Student: The target is a hemerythrin domain-containing protein from Actinomycetota.

Target sequence: MDAIVLLREDHKTVEKLFKRFEKTGDEDTDERREIADSVIEELTVHAWIEEQFFYPAAREAAPDTSDHVLESVEEHHAVVWMLSELKDMDPSDERFKAKMSVLMENVRHHVEEEEKDWFPDVRKAVGRNRLQELGERMAAEKEKAPRDPLTVPSADSR

Starting minibinder: MRYSDEQFEYAYEVVSYFAELRDPHAARAMISMVRRGIAAAEEQGDSAKYFKEPLEAVLRELESI

Backbone model:
Amino acid sequence: MDAIVLLREDHKTVEKLFKRFEKTGDEDTDERREIADSVIEELTVHAWIEEQFFYPAAREAAPDTSDHVLESVEEHHAVVWMLSELKDMDPSDERFKAKMSVLMENVRHHVEEEEKDWFPDVRKAVGRNRLQELGERMAAEKEKAPRDPLTVPSADSR
Amino acid sequence: MRYSDEQFEYAYEVVSYFAELRDPHAARAMISMVRRGIAAAEEQGDSAKYFKEPLEAVLRELESI
């Protein structure tokens, strides 16, 4: 599985969780906690894999995308801070839904930017064989990835 | 998409935190969130118009970094 396919599968997994959250009501606090915990884990692992493996490879192969990568790292910084707040927050808190909504809106925007505009350029620059090798490494390294959002390097760079 | 008052407030908190970093890449990363918040306030009308001016102020700050 190439690296871009792997990342798109992660994006689909997260979007399914977002849609589950949107079907919950305010009284579904146990389900909201379960969904939020899954989102936290999925996005923390995903952001770390991108920062450690995918983004460096994309910058090397397509150096004209470097400003986009640096902006994306700061988008990750914002996402992982929101995840850390949701991790410690009671789902019955009146602000929980609002924080999830800001998170979901920003993740959807980040995903759209990556998939629509940037991934095609990266695929062209990196090529099929290197994307396959990169994807295999990223899949293997997921086991080492942090599950605590505050341990992702973009969260530390403040 | 319709923003709640709490969603406007949280979006404002996030973008203000990143404006205080004074980092050009952090600032550019936040411009889209601010612009989407402003657009939501415009689309939602009078009930949300009061969130628009603070977001516009942050956008001007971000653009200056």

Tutor: Every structure and binding outcome here is predicted by computation rather than measured.

Student: How does Tyr3→Asn + Arg36→Phe change the binder's affinity?

Tutor: It probably lowers it sharply, and no reliable complex is predicted. The binder's loop residue Tyr3 only grazes target Glu105, but Arg36, on helix 2, forms a salt bridge with Glu105 and hydrogen bonds to Asn106 and His109. Phenylalanine can do neither, making it the likelier culprit. The starting design remains our template, the best so far.

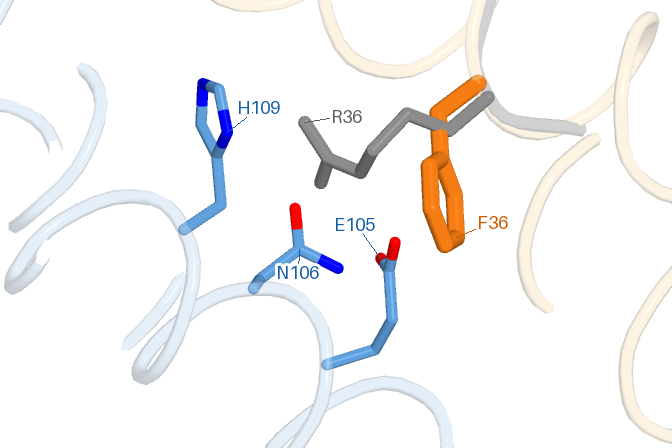
Arg36→Phe overlaid on the template's pose near target Glu105, Asn106 and His109, with the old side chain gray, the new orange and target residues blue. Dashes in these pictures mark polar contacts in a single prediction; some don't hold up in repeat predictions, and the text doesn't count them.

Student: Is Gln7→Phe + Tyr10→Met bad news for binding?

Tutor: Yes, predicted binding suffers badly, with no dependable pose. On helix 1, Gln7 rests against target Ser101 and Val102, while Tyr10 packs on Met82, Lys99 and Val102 and hydrogen-bonds to Glu85. Methionine lacks that ring and hydroxyl, and phenylalanine may crowd position 7.

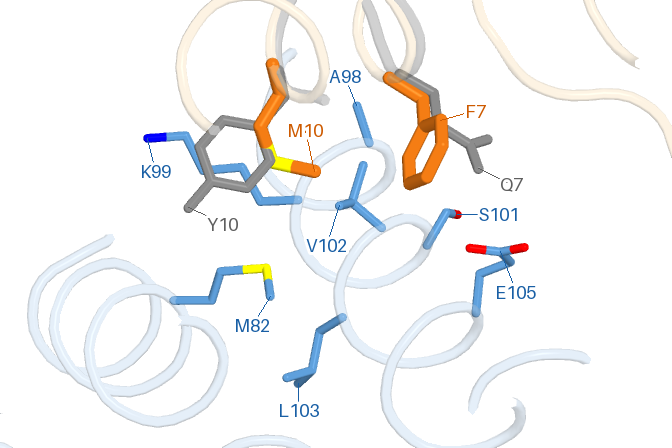
Gln7→Phe + Tyr10→Met overlaid on the template's pose near target Met82, Lys99, Ser101 and Val102.

Student: Would Glu6→Ala + Gln7→Glu hurt the binder's grip?

Tutor: No, predicted binding holds about steady. Position 6 barely reaches the target either way. Glu7 keeps glutamine's contacts, adds target Ala98 and hydrogen-bonds to Ser101, while the binder's Tyr3 and Ala11 settle against Glu105 and Val102. The extra contacts bring no clear gain, so the template stays.

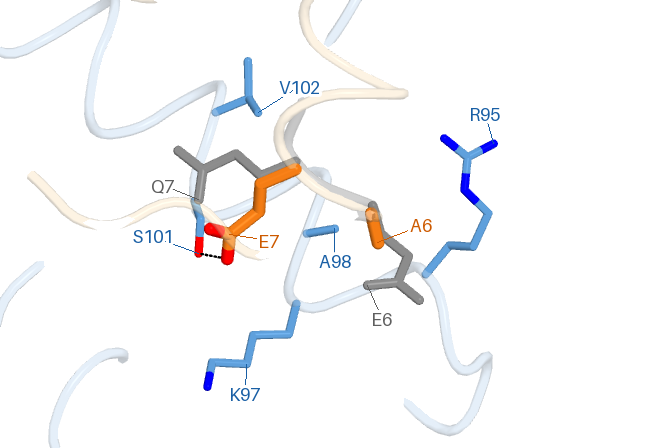
Glu6→Ala + Gln7→Glu near target Arg95, Ala98, Ser101 and Val102.

Student: What does Gln7→Ile + Ala29→Leu do to affinity?

Tutor: It probably lowers it greatly. Ile7 keeps target Ser101 and gains Ala98 but loses Val102. On helix 2, Leu29 touches Glu75 as well as Glu74, while the binder's Met33 leaves Asn106. A larger greasy side chain against two acids may fit poorly, though either mutation could be responsible.

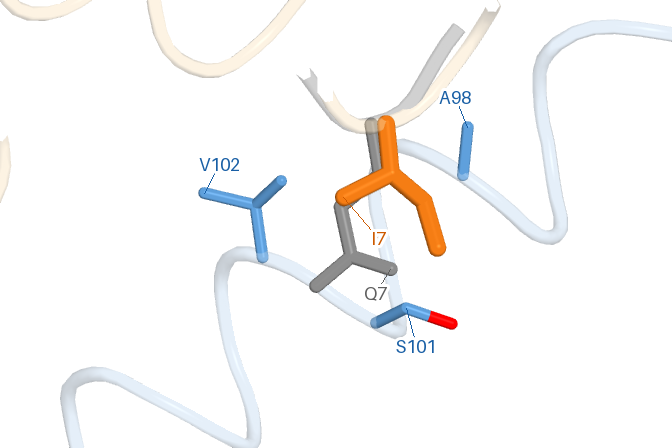
Gln7→Ile near target Ala98, Ser101 and Val102.

Student: Does Phe18→Met + His25→Tyr spell trouble?

Tutor: No, predicted binding rises, and this design becomes the template. On helix 1, Met18 keeps target His77 and Ala78 and adds Glu74. On helix 2, where histidine touched only Leu70, Tyr25 also packs on Asp67 and Glu71 and hydrogen-bonds to Asp67. The binder's Tyr17 and Leu21 now engage His77, although Met1 leaves Glu105. Methionine's flexibility and tyrosine's reach may both help.

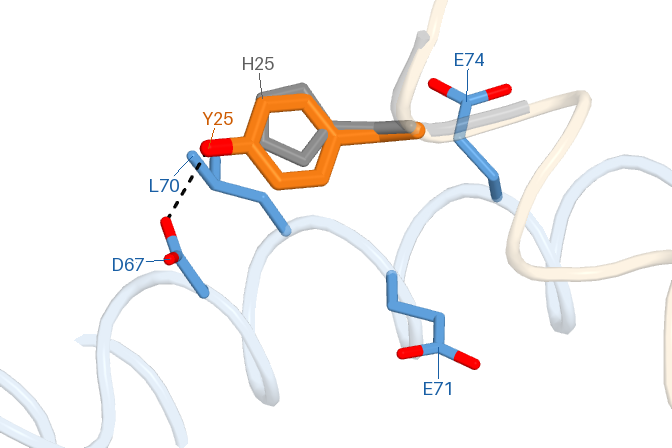
His25→Tyr near target Asp67, Leu70, Glu71 and Glu74.

Student: Would Tyr10→Leu + Tyr17→Arg weaken the grip?

Tutor: Yes, it is predicted to. Leu10 keeps target Lys99 and picks up Arg95 and Ala98, but loses Trp81, Met82, Val102 and the Glu85 hydrogen bond. Arg17 retains Trp81 and forms a salt bridge with Glu85, but gives up packing and hydrogen bonding with His77. The new charge pair apparently cannot replace what the tyrosines supply.

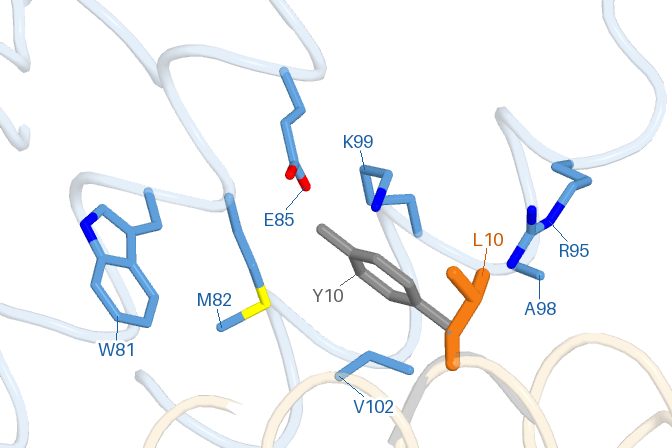
Tyr10→Leu near target Trp81, Met82, Glu85, Arg95, Lys99 and Val102.

Student: How does Ser4→Met + Glu13→Pro + Val14→Ile + Arg36→Leu affect affinity?

Tutor: It probably falls steeply, and no convincing pose emerges. In the template, Ser4 skims target Ala98, Glu13 forms a salt bridge with Arg95, and Val14 packs on Trp81 and Met82. Proline removes that bridge and may distort helix 1, while leucine cannot make Arg36's polar contacts.

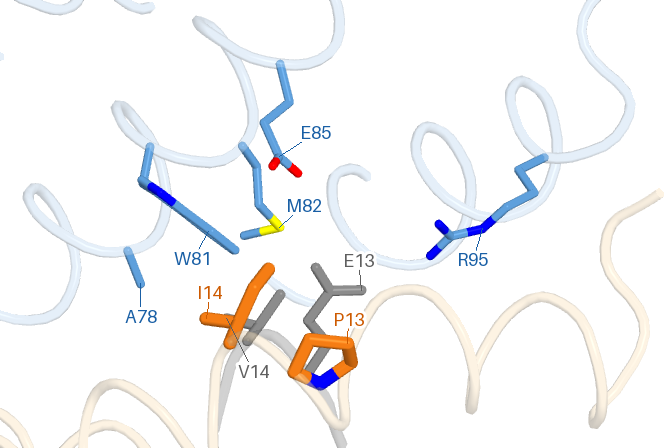
Glu13→Pro + Val14→Ile overlaid on the template's pose near target Trp81, Met82 and Arg95.

Student: Is Met18→Val + Arg28→Trp bad news?

Tutor: Yes, predicted binding drops far, leaving no credible complex. Short, branched valine may not span target Glu74, His77 and Ala78 as Met18 does. On helix 2, tryptophan replaces the positive charge lying against Glu71 with a bulky ring. Either could account for the loss.

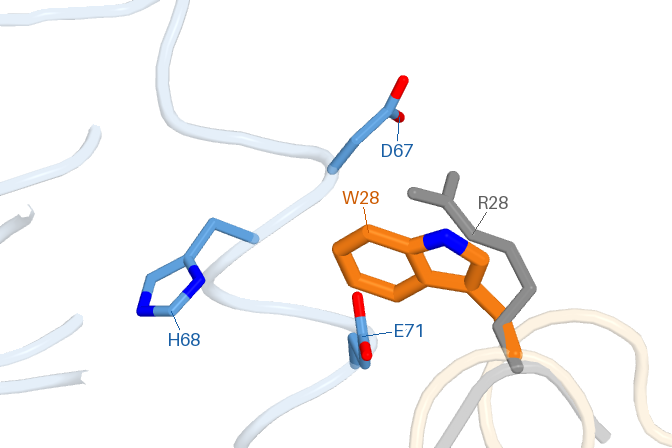
Arg28→Trp overlaid on the template's pose near target Asp67, His68 and Glu71.

Student: Would Val14→Tyr + Arg36→Gln loosen the binder's hold?

Tutor: Yes, severely, by prediction, and the binder has no clear placement. Tyrosine may be too large for valine's spot against target Trp81 and Met82. Glutamine can hydrogen-bond, but it is shorter than arginine and cannot form the salt bridge with Glu105.

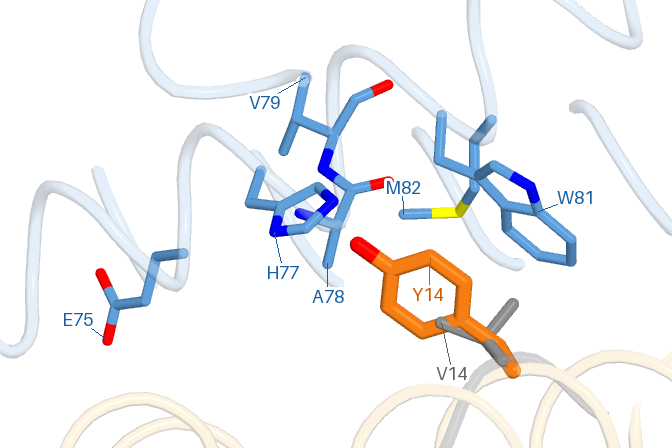
Val14→Tyr overlaid on the template's pose near target Ala78, Trp81 and Met82.

Student: What happens to affinity with Met33→Gly + Arg36→Gln?

Tutor: It probably drops heavily, again without a reliable pose. Met33 only brushes target Val102 and Asn106, but glycine could destabilize helix 2. Losing Arg36's bridge to Glu105 is the recurring suspect, although arginine is never replaced alone.

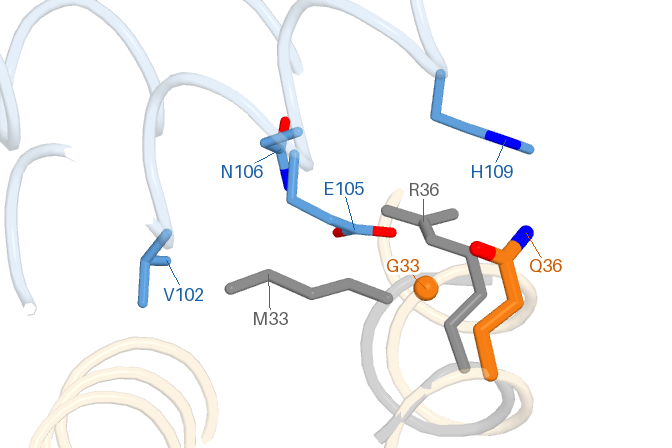
Met33→Gly + Arg36→Gln overlaid on the template's pose near target Val102, Glu105, Asn106 and His109.

Student: Does Ala26→Tyr + Ala29→Arg cost the binder anything?

Tutor: Yes, predicted binding is far weaker, with no trustworthy complex. Both helix 2 alanines sit against target Glu74, and Ala29 also touches Glu75. Arginine suits those acids in charge, but alanine-sized spaces may not accommodate either large replacement.

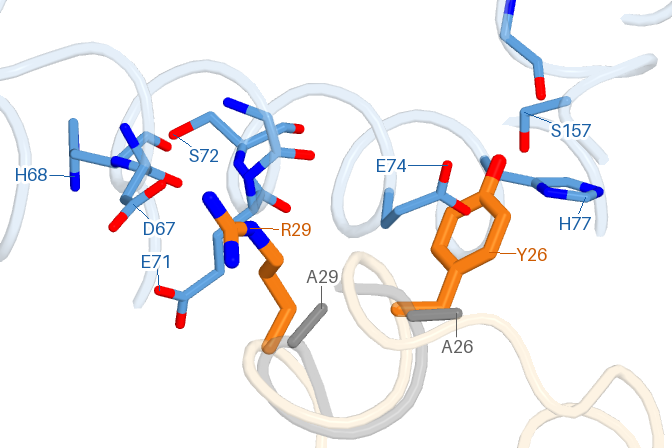
Ala26→Tyr + Ala29→Arg overlaid on the template's pose near target Leu70, Glu71 and Glu74.

Student: Would Ala11→Gly + Tyr25→Trp hurt the grip?

Tutor: Yes, the predicted loss is large, and the pose becomes uncertain. Glycine removes the methyl group touching target Val102 and may loosen helix 1. Tryptophan stays aromatic, but is wider and lacks the hydroxyl that Tyr25 offers Asp67.

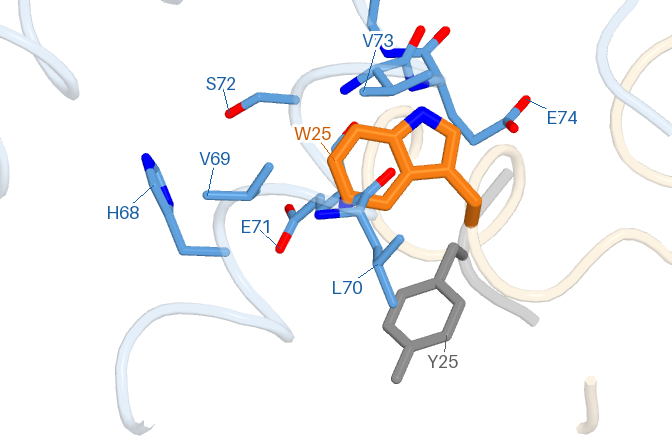
Tyr25→Trp overlaid on the template's pose near target Leu70, Glu71 and Glu74.

Student: How does Gln7→Glu + Ala26→Lys + Arg28→Gln + Ala29→Gly change affinity?

Tutor: It probably lowers it drastically, and no dependable complex forms. Glu7 was tolerated earlier, so suspicion falls on helix 2. Lysine may crowd target Glu74, glutamine removes the charge beside Glu71, and glycine gives up alanine's packing on Glu74 and Glu75.

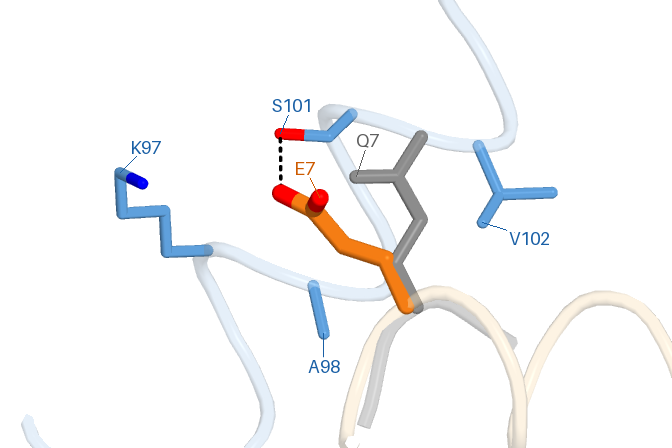
Gln7→Glu near target Ala98, Ser101 and Val102.

Student: Is Ser4→Gln + Ala11→Gly + Tyr25→Gln + Ala29→Glu bad for binding?

Tutor: Yes, predicted binding suffers greatly, with no settled pose. Ser4 is peripheral, but Gly11 forfeits packing on target Val102, and Gln25 lacks the ring that covers Asp67, Leu70 and Glu71. Glu29 also puts an acid beside Glu74 and Glu75, where repulsion is plausible.

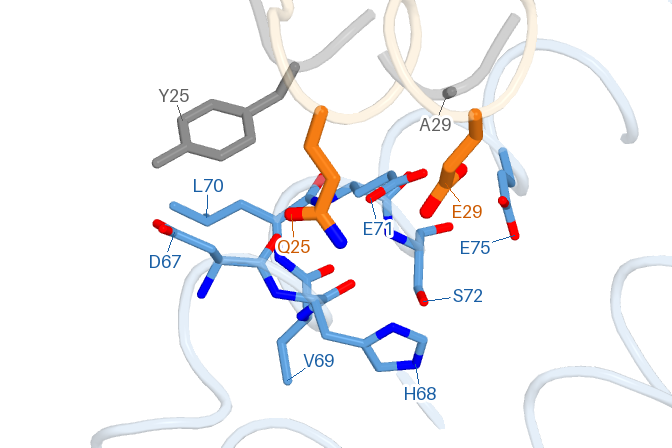
Tyr25→Gln + Ala29→Glu overlaid on the template's pose near target Asp67, Leu70, Glu71 and Glu75.

Student: Would Glu6→Arg + Gln7→Glu + Leu21→Ala + Met33→Ala weaken the hold?

Tutor: Yes, it is expected to weaken greatly, and no convincing complex appears. Shortening Leu21 on helix 1 likely sacrifices packing on target His77. Glu6 and Met33 hardly touch the target and Glu7 can be tolerated, so the contacts alone don't explain a loss this large.

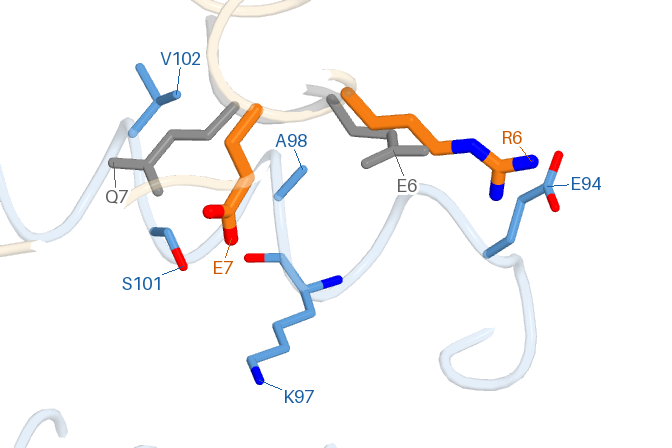
Glu6→Arg + Gln7→Glu overlaid on the template's pose near target Glu94, Ala98, Ser101 and Val102.

Student: What does Val14→Asp + Tyr25→Glu do to affinity?

Tutor: It probably cuts it sharply, leaving no reliable placement. Aspartate brings charge to the nonpolar contact with target Trp81 and Met82. Glutamate replaces Tyr25's ring and hydrogen-bond donor with an acid beside Asp67 and Glu71. Both look like chemical mismatches.

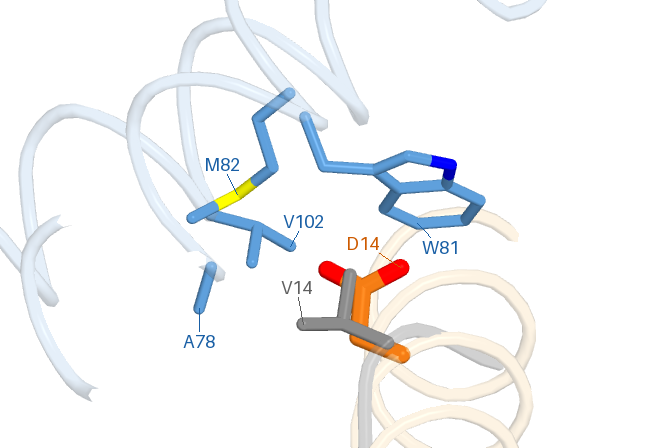
Val14→Asp overlaid on the template's pose near target Ala78, Trp81 and Met82.

Student: Is Arg2→His + Gln7→Glu + Ala11→Thr + Glu20→Ala bad news?

Tutor: No, predicted binding improves, and this becomes the template. Glu7 keeps target Ala98, Ser101 and Val102 and adds a hydrogen bond to Ser101. Thr11 touches Val102 less than alanine did, and positions 2 and 20 make no lasting target contact before or after. The binder's Arg36 regains its starting hydrogen bond to Asn106, while Tyr25 loses Glu71. The added bonds may help, but Glu7 brought no clear gain when paired with Ala6, so it cannot take sole credit.

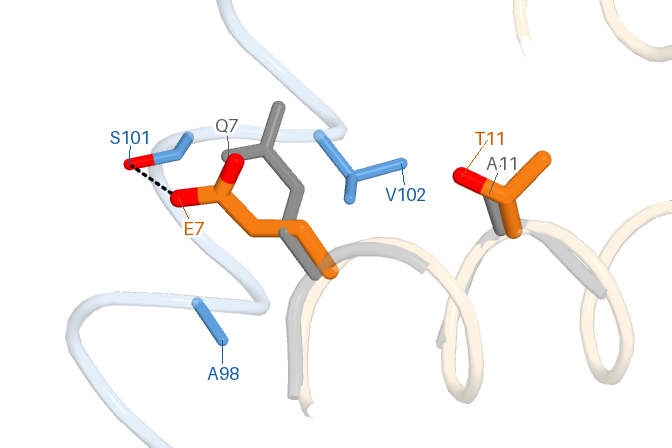
Gln7→Glu + Ala11→Thr near target Ala98, Ser101 and Val102.

Student: Which design comes out best overall?

Tutor: That one, carrying Arg2→His + Gln7→Glu + Ala11→Thr + Phe18→Met + Glu20→Ala + His25→Tyr. It is predicted to bind better than the start, with a confidently modelled interface.

Final sequence: MHYSDEEFEYTYEVVSYMAALRDPYAARAMISMVRRGIAAAEEQGDSAKYFKEPLEAVLRELESI

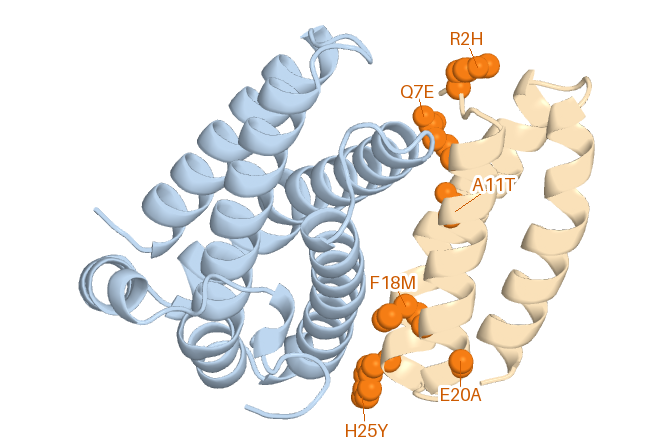
The whole final complex, with the target pale blue, the binder pale orange and side chains that differ from the start as orange spheres.

Student: So what does this target want from a binder?

Tutor: The predictions favor two helices lying against its helical surface, though mutations always come in groups, so individual preferences are inferences.

On binder helix 1, they favor Tyr10 and Tyr17, which combine ring packing with hydrogen bonds to target Glu85 and His77. They also favor a compact nonpolar Val14 against Trp81 and Met82, flexible Met18 and hydrophobic Leu21 beside His77, and glutamate or glutamine at position 7 by Ser101.

On helix 2, they favor Tyr25 reaching target Asp67, small alanines at 26 and 29 against Glu74, Arg28 paired with Glu71, and Arg36 engaging Glu105, Asn106 and His109.

They argue against bulk at binder positions 14, 26 and 29, acids at 14, 25 and 29, glycine or proline within the helices, and giving up Arg36's charge.